# Fitting a nanobody to ElfD, step by step

The surface in question on ElfD, a putative fimbrial chaperone, takes in a glycine-rich loop near the N-terminus, strands bearing several arginines, and a patch around a tryptophan near the C-terminus. A nanobody covers it with all three CDRs and part of its framework.

Target: MRLLPIMFLLAAFSSYSEAKAGGVGLSVTRMVYLSSVNQASLSLRNTNKSDPFLIQSWIENEQGERSNDFVITPPLFVLKPSSENALKVIFSGKPKYKDRETLYWLTAKAIPQTTEDTHKSVLHFASASRIKLIYRPAELSAQADKAWKLITGELHYNRLILKNPTPYYITLIELNVDGKTVKPRMLAPKSETELEGEFPLAKQFSYRTINDYGAWTAEVTQQLKSY

Starting nanobody: QVQLVESGGGLVQAGGSLRLSCAASGFTYTPVAAAWYRQAPGKEREWVAAILLVFGTTKYADSVKGRFTISRDNAKNTVYLQMNSLKPEDTAVYYCYVESQDAYWGQGTQVTVSA

This is the structural model for those sequences.
Amino acid sequence: MRLLPIMFLLAAFSSYSEAKAGGVGLSVTRMVYLSSVNQASLSLRNTNKSDPFLIQSWIENEQGERSNDFVITPPLFVLKPSSENALKVIFSGKPKYKDRETLYWLTAKAIPQTTEDTHKSVLHFASASRIKLIYRPAELSAQADKAWKLITGELHYNRLILKNPTPYYITLIELNVDGKTVKPRMLAPKSETELEGEFPLAKQFSYRTINDYGAWTAEVTQQLKSY
Amino acid sequence: QVQLVESGGGLVQAGGSLRLSCAASGFTYTPVAAAWYRQAPGKEREWVAAILLVFGTTKYADSVKGRFTISRDNAKNTVYLQMNSLKPEDTAVYYCYVESQDAYWGQGTQVTVSA
Repeated sequence: MRLLPIMFLLAAFSSYSEAKAGGVGLSVTRMVYLSSVNQASLSLRNTNKSDPFLIQSWIENEQGERSNDFVITPPLFVLKPSSENALKVIFSGKPKYKDRETLYWLTAKAIPQTTEDTHKSVLHFASASRIKLIYRPAELSAQADKAWKLITGELHYNRLILKNPTPYYITLIELNVDGKTVKPRMLAPKSETELEGEFPLAKQFSYRTINDYGAWTAEVTQQLKSY
Repeated sequence: QVQLVESGGGLVQAGGSLRLSCAASGFTYTPVAAAWYRQAPGKEREWVAAILLVFGTTKYADSVKGRFTISRDNAKNTVYLQMNSLKPEDTAVYYCYVESQDAYWGQGTQVTVSA
């Protein structure tokens, strides 16, 4: 009777190590561009150890249409393996508003640029990251770190309207009406937004926001004004 | 349609360890950042740890530094929280958070640490 040798497949402890294949990513989840600066920058990193990526970057307006209000430089370049580079973002348009923020979208697309044909037909995908680019007039002081507390709500019969009286975009990440979760949303400056659904006899709402640095704010609870 | 599926919660004795996982799918744009939040009964939801998914840069709340490690496997679109030296104060529902163009939450997984 002969026993076959057991093949020991030692899984390397590093098999769960971070960033094995690597890819291209941004250094921030959003960018605030102050009208008082001449430029802003963010970083791109390629953590792939062997493959370069062609980076294509552009700006769109709030509606998702290509916009020339900003210049991104370089708009097209090769990001080498294991390297980092900066994008410069320069406002070159005319401000849409002097009394409130304007929303844009910054997209960075990474296209693998391998010249070897080994397995290129298996998994050869471009990827893109898209972040908020918020233009802030210099007249708007650093009150943005306090403005998020100022959202109000009105109940008209069973319709609930959130009001953003501030000149800032306020991104909600938690929203509850009388303790029940409601779909959160971004509130435009000086705007009113009707929430989906019906809220009969609702008394209060609570929310949290994301600040300029991508951090969550504390919870705010507000009473609803009934009409 | 974005989905975040959390797993790895449960009951553990103080001093023990757990590993939470958050599998992400359905994104149009590549996620940029992920985080873990937790909420204890009667408390506000609090931030625990965050990671830039490509950069690998991490940040931790002071209450978990040196005990918890956030990590990811980008090939599997999965974010992890390794929780060591668990204390009863760590008892909470733990939520995965992923940011791409928009912000997304998981449904949460319960972690209970007995004395």

Every structure and outcome here comes from a prediction model, so effects on binding are informed guesses rather than measurements. Residues are numbered sequentially along each chain, not by an antibody scheme. Each step substitutes nanobody residues in the reference, the best design so far.

## Step 1: Y29W + A103I

Y29W + A103I is predicted to strengthen binding and becomes the reference. In CDR1, the larger ring of W29 keeps tyrosine's packing on ElfD's A128 and R130 and also reaches T107. In CDR3, I103 rests against ElfD's I173, which alanine only grazed. Either gain in nonpolar contact could be responsible.

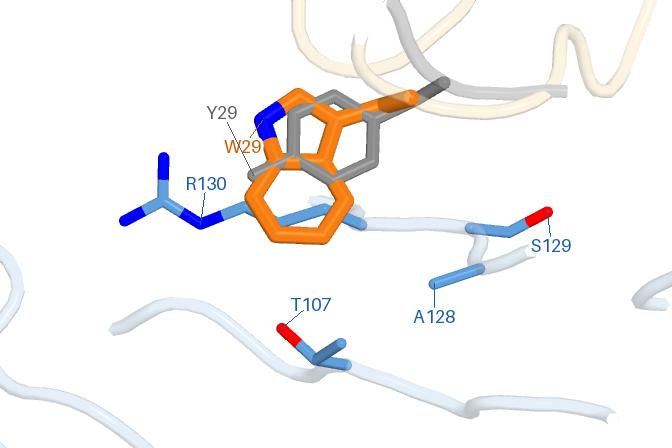
Y29W beside T107, A128 and R130, with the old side chain gray, the new one orange and target residues blue. Dashes in these pictures mark polar contacts in a single prediction; the text follows the consensus of the predictions, so the two can differ.

## Step 2: A33F + F55L + S100V

A33F + F55L + S100V underperforms badly in silico, and the model cannot place the binder confidently. In the reference, A33 and S100 hardly meet the target, while F55 in CDR2 spreads across ElfD's G25–S27, S43–R45 and E84. Losing that ring is a plausible cause, though the two bulkier substitutions could also interfere.

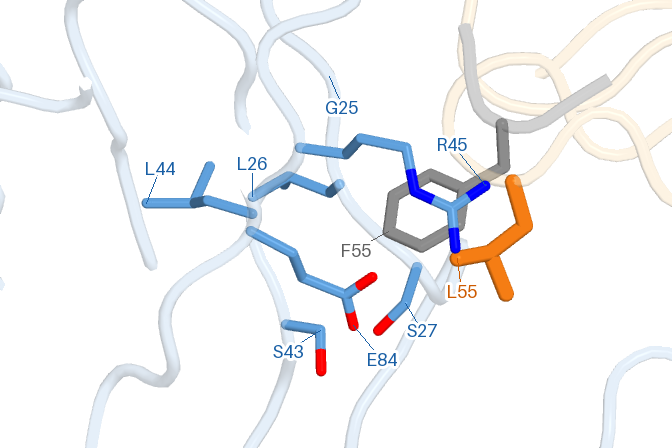
F55L overlaid on the earlier pose, near the target's G25–S27 and S43–R45.

## Step 3: A33G + F55L + S100N

A33G + F55L + S100N is predicted to weaken binding sharply, again without a reliable pose. Different residues at 33 and 100 bring the same result, which casts suspicion on the shared F55L without isolating it.

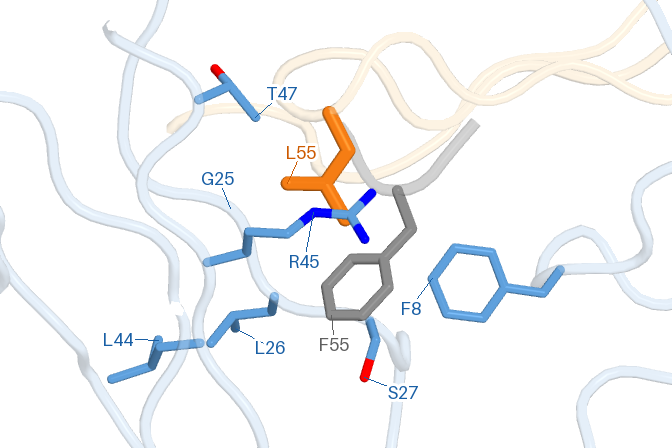
F55L near the target's G25–S27, L44 and R45.

## Step 4: T30Q + V54S

With T30Q + V54S, predicted binding is far weaker, and the pose shifts. Q30 keeps the backbone pairing with ElfD's A128 and gains a hydrogen bond to S127, but loses threonine's other bonds to A128 and S129. Small, polar S54 merely brushes V24 and G25, where valine packed. Both losses may matter.

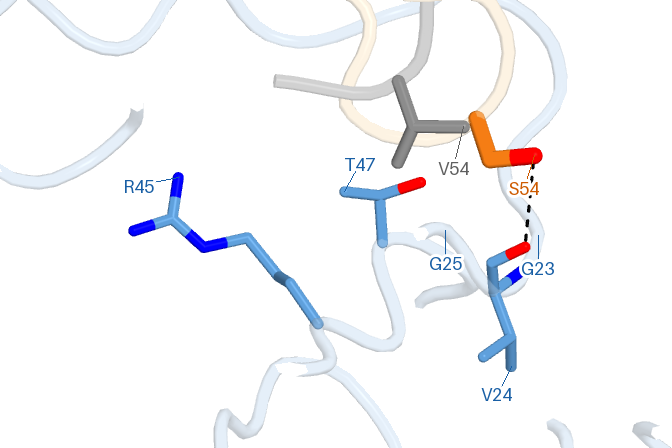
V54S beside the target's G23–G25 and T47.

## Step 5: L53I + F55L

L53I + F55L underperforms in silico. Position 53 makes no steady target contact with either residue. As the pose shifts, L55 keeps ElfD's G25–S27 and R45 but gives up S43, L44, E84 and the backbone hydrogen bond to R45. Leucine seems a poor substitute for a broad, flat ring, although L53I could act indirectly.

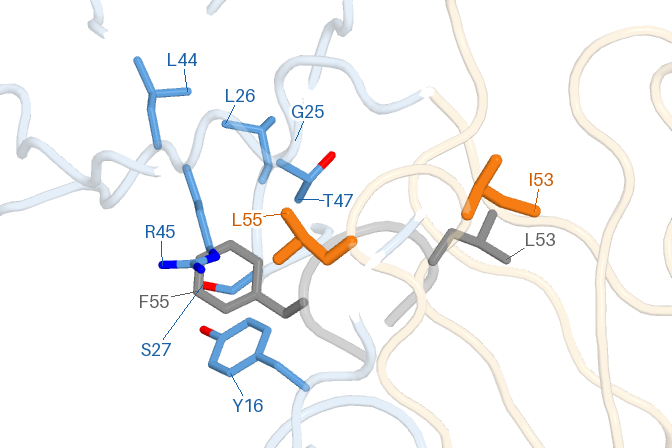
F55L and L53I near the target's G25–S27 and R45.

## Step 6: E99R + S100G

E99R + S100G is predicted to weaken binding greatly, leaving the pose uncertain. E99 in CDR3 had formed a salt bridge with ElfD's R30, so arginine would likely exchange attraction for repulsion. Glycine may also loosen the loop.

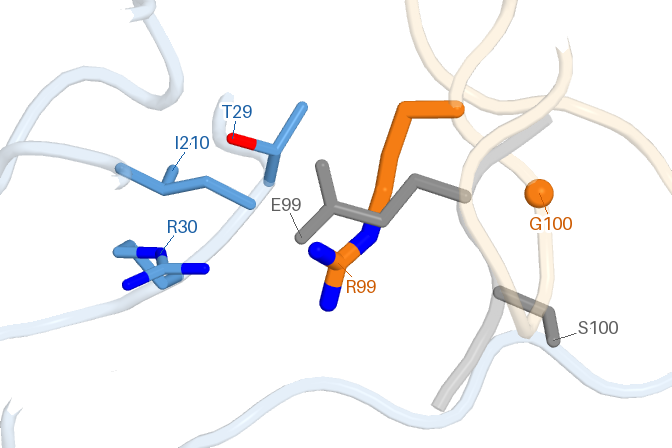
E99R and S100G near the target's T29 and R30.

## Step 7: A33L + F55W + Q101E

A33L + F55W + Q101E outperforms in silico and is carried forward. W55 packs on fewer residues than phenylalanine but adds a hydrogen bond to the backbone of ElfD's G25, something an indole NH can supply. E101 retains glutamine's contacts with R130, and its charge may suit that arginine, though no salt bridge appears. L33, like alanine, only skims T29. The credit cannot be divided.

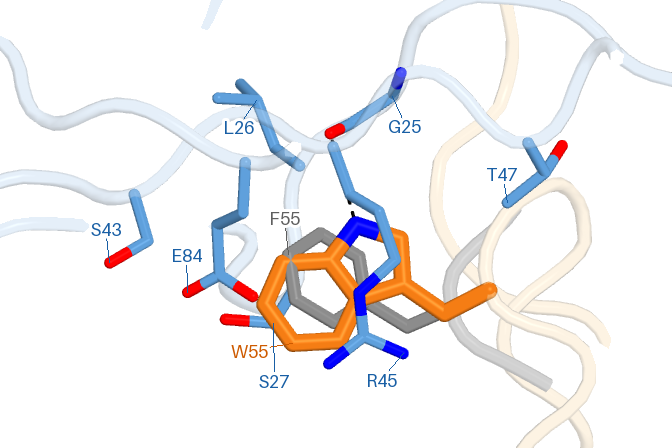
F55W among the target's G25–S27, S43 and R45.

## Step 8: W55R + E99Q

W55R + E99Q is predicted to weaken binding severely, and no dependable pose emerges. Arginine would replace the ring with a positive charge beside ElfD's R45, while neutral glutamine cannot preserve the salt bridge to R30.

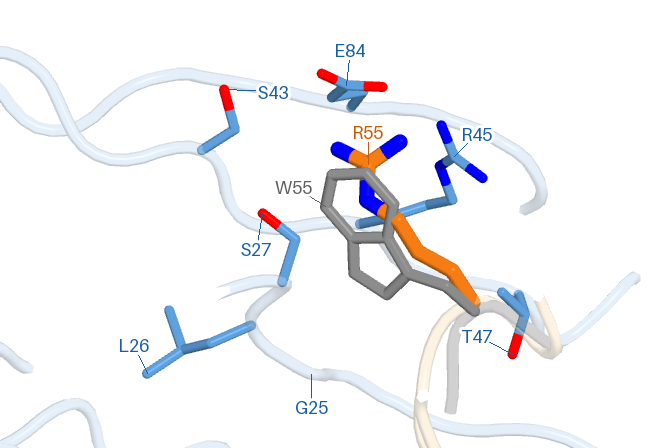
W55R overlaid on the earlier pose, near the target's G25–S27 and R45.

## Step 9: T30H + L52D + S100T

T30H + L52D + S100T falls far behind in silico, with no trustworthy placement. Histidine may disturb threonine's hydrogen bonds to ElfD's A128 and S129, and aspartate puts a charge where L52 packed on S27. The effect of S100T, at the interface's edge, is unknown.

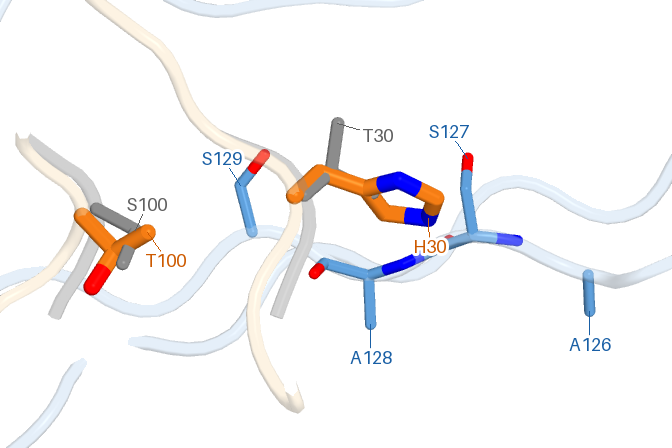
T30H and S100T overlaid on the earlier pose, near the target's A126–S129.

## Step 10: W29R + L52W

Predicted binding weakens greatly with W29R + L52W. R29 loses ElfD's T107 and brings a like charge close to R130, while the binder's T30 drops a hydrogen bond to A128. W52 gains a bond to the S27 backbone and E101 a salt bridge to R130, yet these apparently cannot compensate.

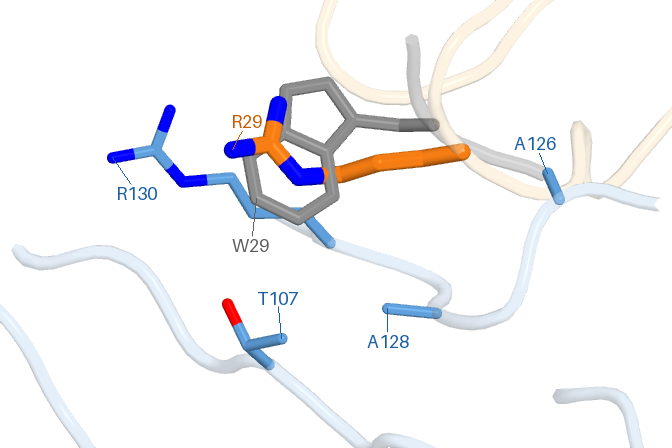
W29R beside the target's T107, A128 and R130.

## Step 11: V32M + W55Q

V32M + W55Q heavily underperforms in silico, and the model finds no convincing pose. Flexible methionine replaces a compact valine that sat against ElfD's L26 and T29. Glutamine could still donate a hydrogen bond at 55, but lacks tryptophan's packing surface.

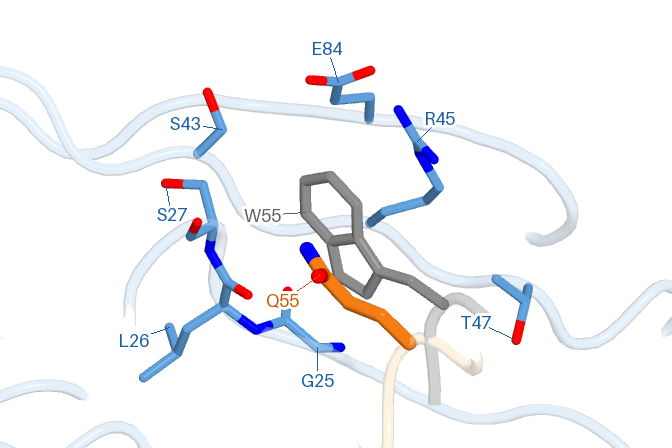
W55Q near the target's G25–S27, S43 and R45.

## Step 12: W55E + E99Q

W55E + E99Q is predicted to weaken binding drastically, with the pose unresolved. Glutamate might seem a match for ElfD's R45, but it does no better than arginine in step 8. Both variants sacrifice the ring at 55 and the charge at 99, so either loss could dominate.

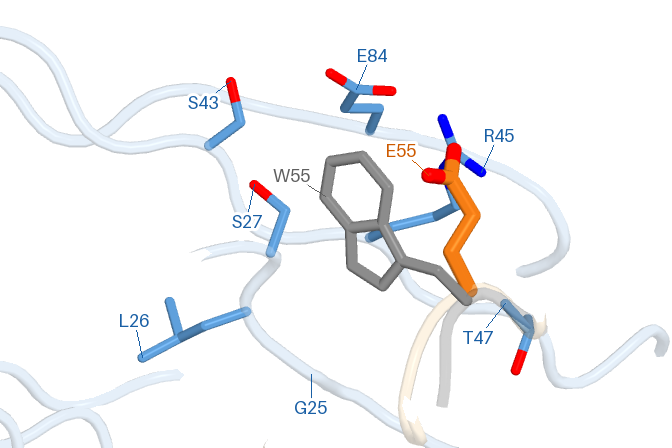
W55E overlaid on the earlier pose, near the target's S43, R45 and E84.

## Step 13: W29Y + V32I

W29Y + V32I outperforms in silico and becomes the reference. The restored tyrosine gives up ElfD's T107 but hydrogen-bonds to R130. I32 packs on L26 and T29 as valine did, perhaps more snugly. Backbone hydrogen bonds to S129 and R130 disappear elsewhere, so the contacts only partly explain the gain.

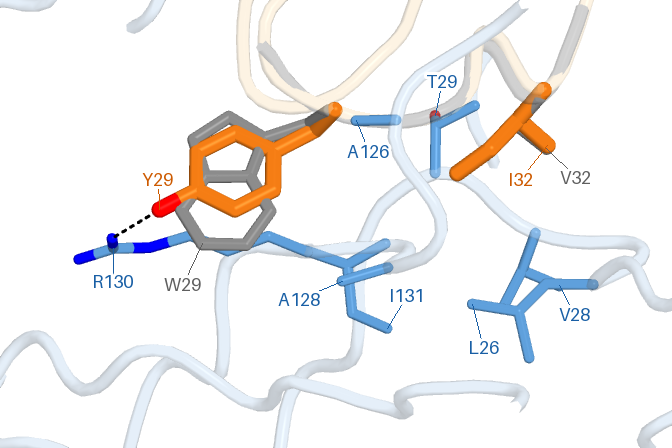
V32I and W29Y near the target's L26, T29, A128 and R130.

## Step 14: I32V + V54G + S100T

I32V + V54G + S100T is predicted to weaken binding markedly. V32 no longer reaches ElfD's L26. G54 makes a backbone hydrogen bond to T47 but loses valine's packing on V24, G25 and T47, and T100 remains peripheral. Y29 also loses its bond to R130. Reduced packing probably outweighs the few contacts gained nearby.

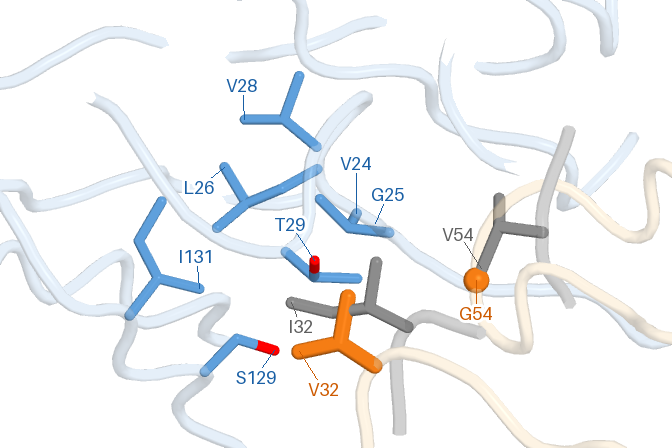
V54G and I32V near the target's V24–L26 and T29.

## What ElfD wants from a binder

The best design comes from step 13. It carries V32I + A33L + F55W + Q101E + A103I and far outperforms the start in silico, with a confidently predicted interface.

Final nanobody: QVQLVESGGGLVQAGGSLRLSCAASGFTYTPILAAWYRQAPGKEREWVAAILLVWGTTKYADSVKGRFTISRDNAKNTVYLQMNSLKPEDTAVYYCYVESEDIYWGQGTQVTVSA

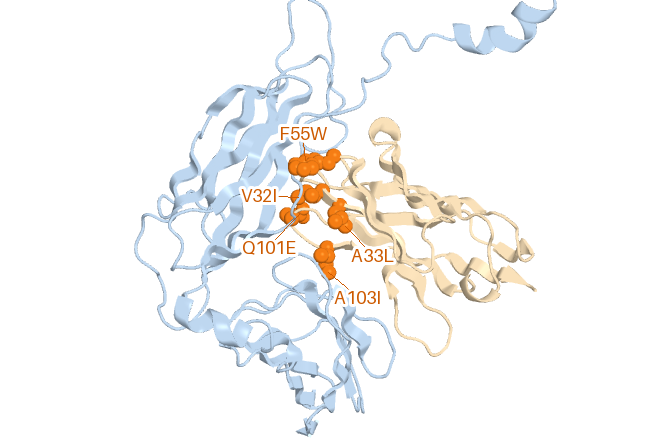
The final complex, with ElfD pale blue, the nanobody pale orange and side chains that differ from the start as orange spheres.

The predictions favor a large aromatic at binder position 55, between ElfD's G25–S27 loop and R45, with branched hydrophobic residues at 32, 52 and 54 along the same loop. They also favor tyrosine or tryptophan at 29 against R130, threonine at 30 bonding to the A128 backbone, and glutamate at 99 facing R30. E101 on R130 and I103 on I173 fit as well.

The binder's framework supplies contacts that no step tests: Y37 on W216, W105 on the I173 backbone, and salt bridges from E44 to R208 and from R45 to E174.

The predictions argue against positive charges facing ElfD's arginines, losing the ring at 55 or the charge at 99, and shrinking 54. Because every step combines substitutions, these single-position preferences remain inferences.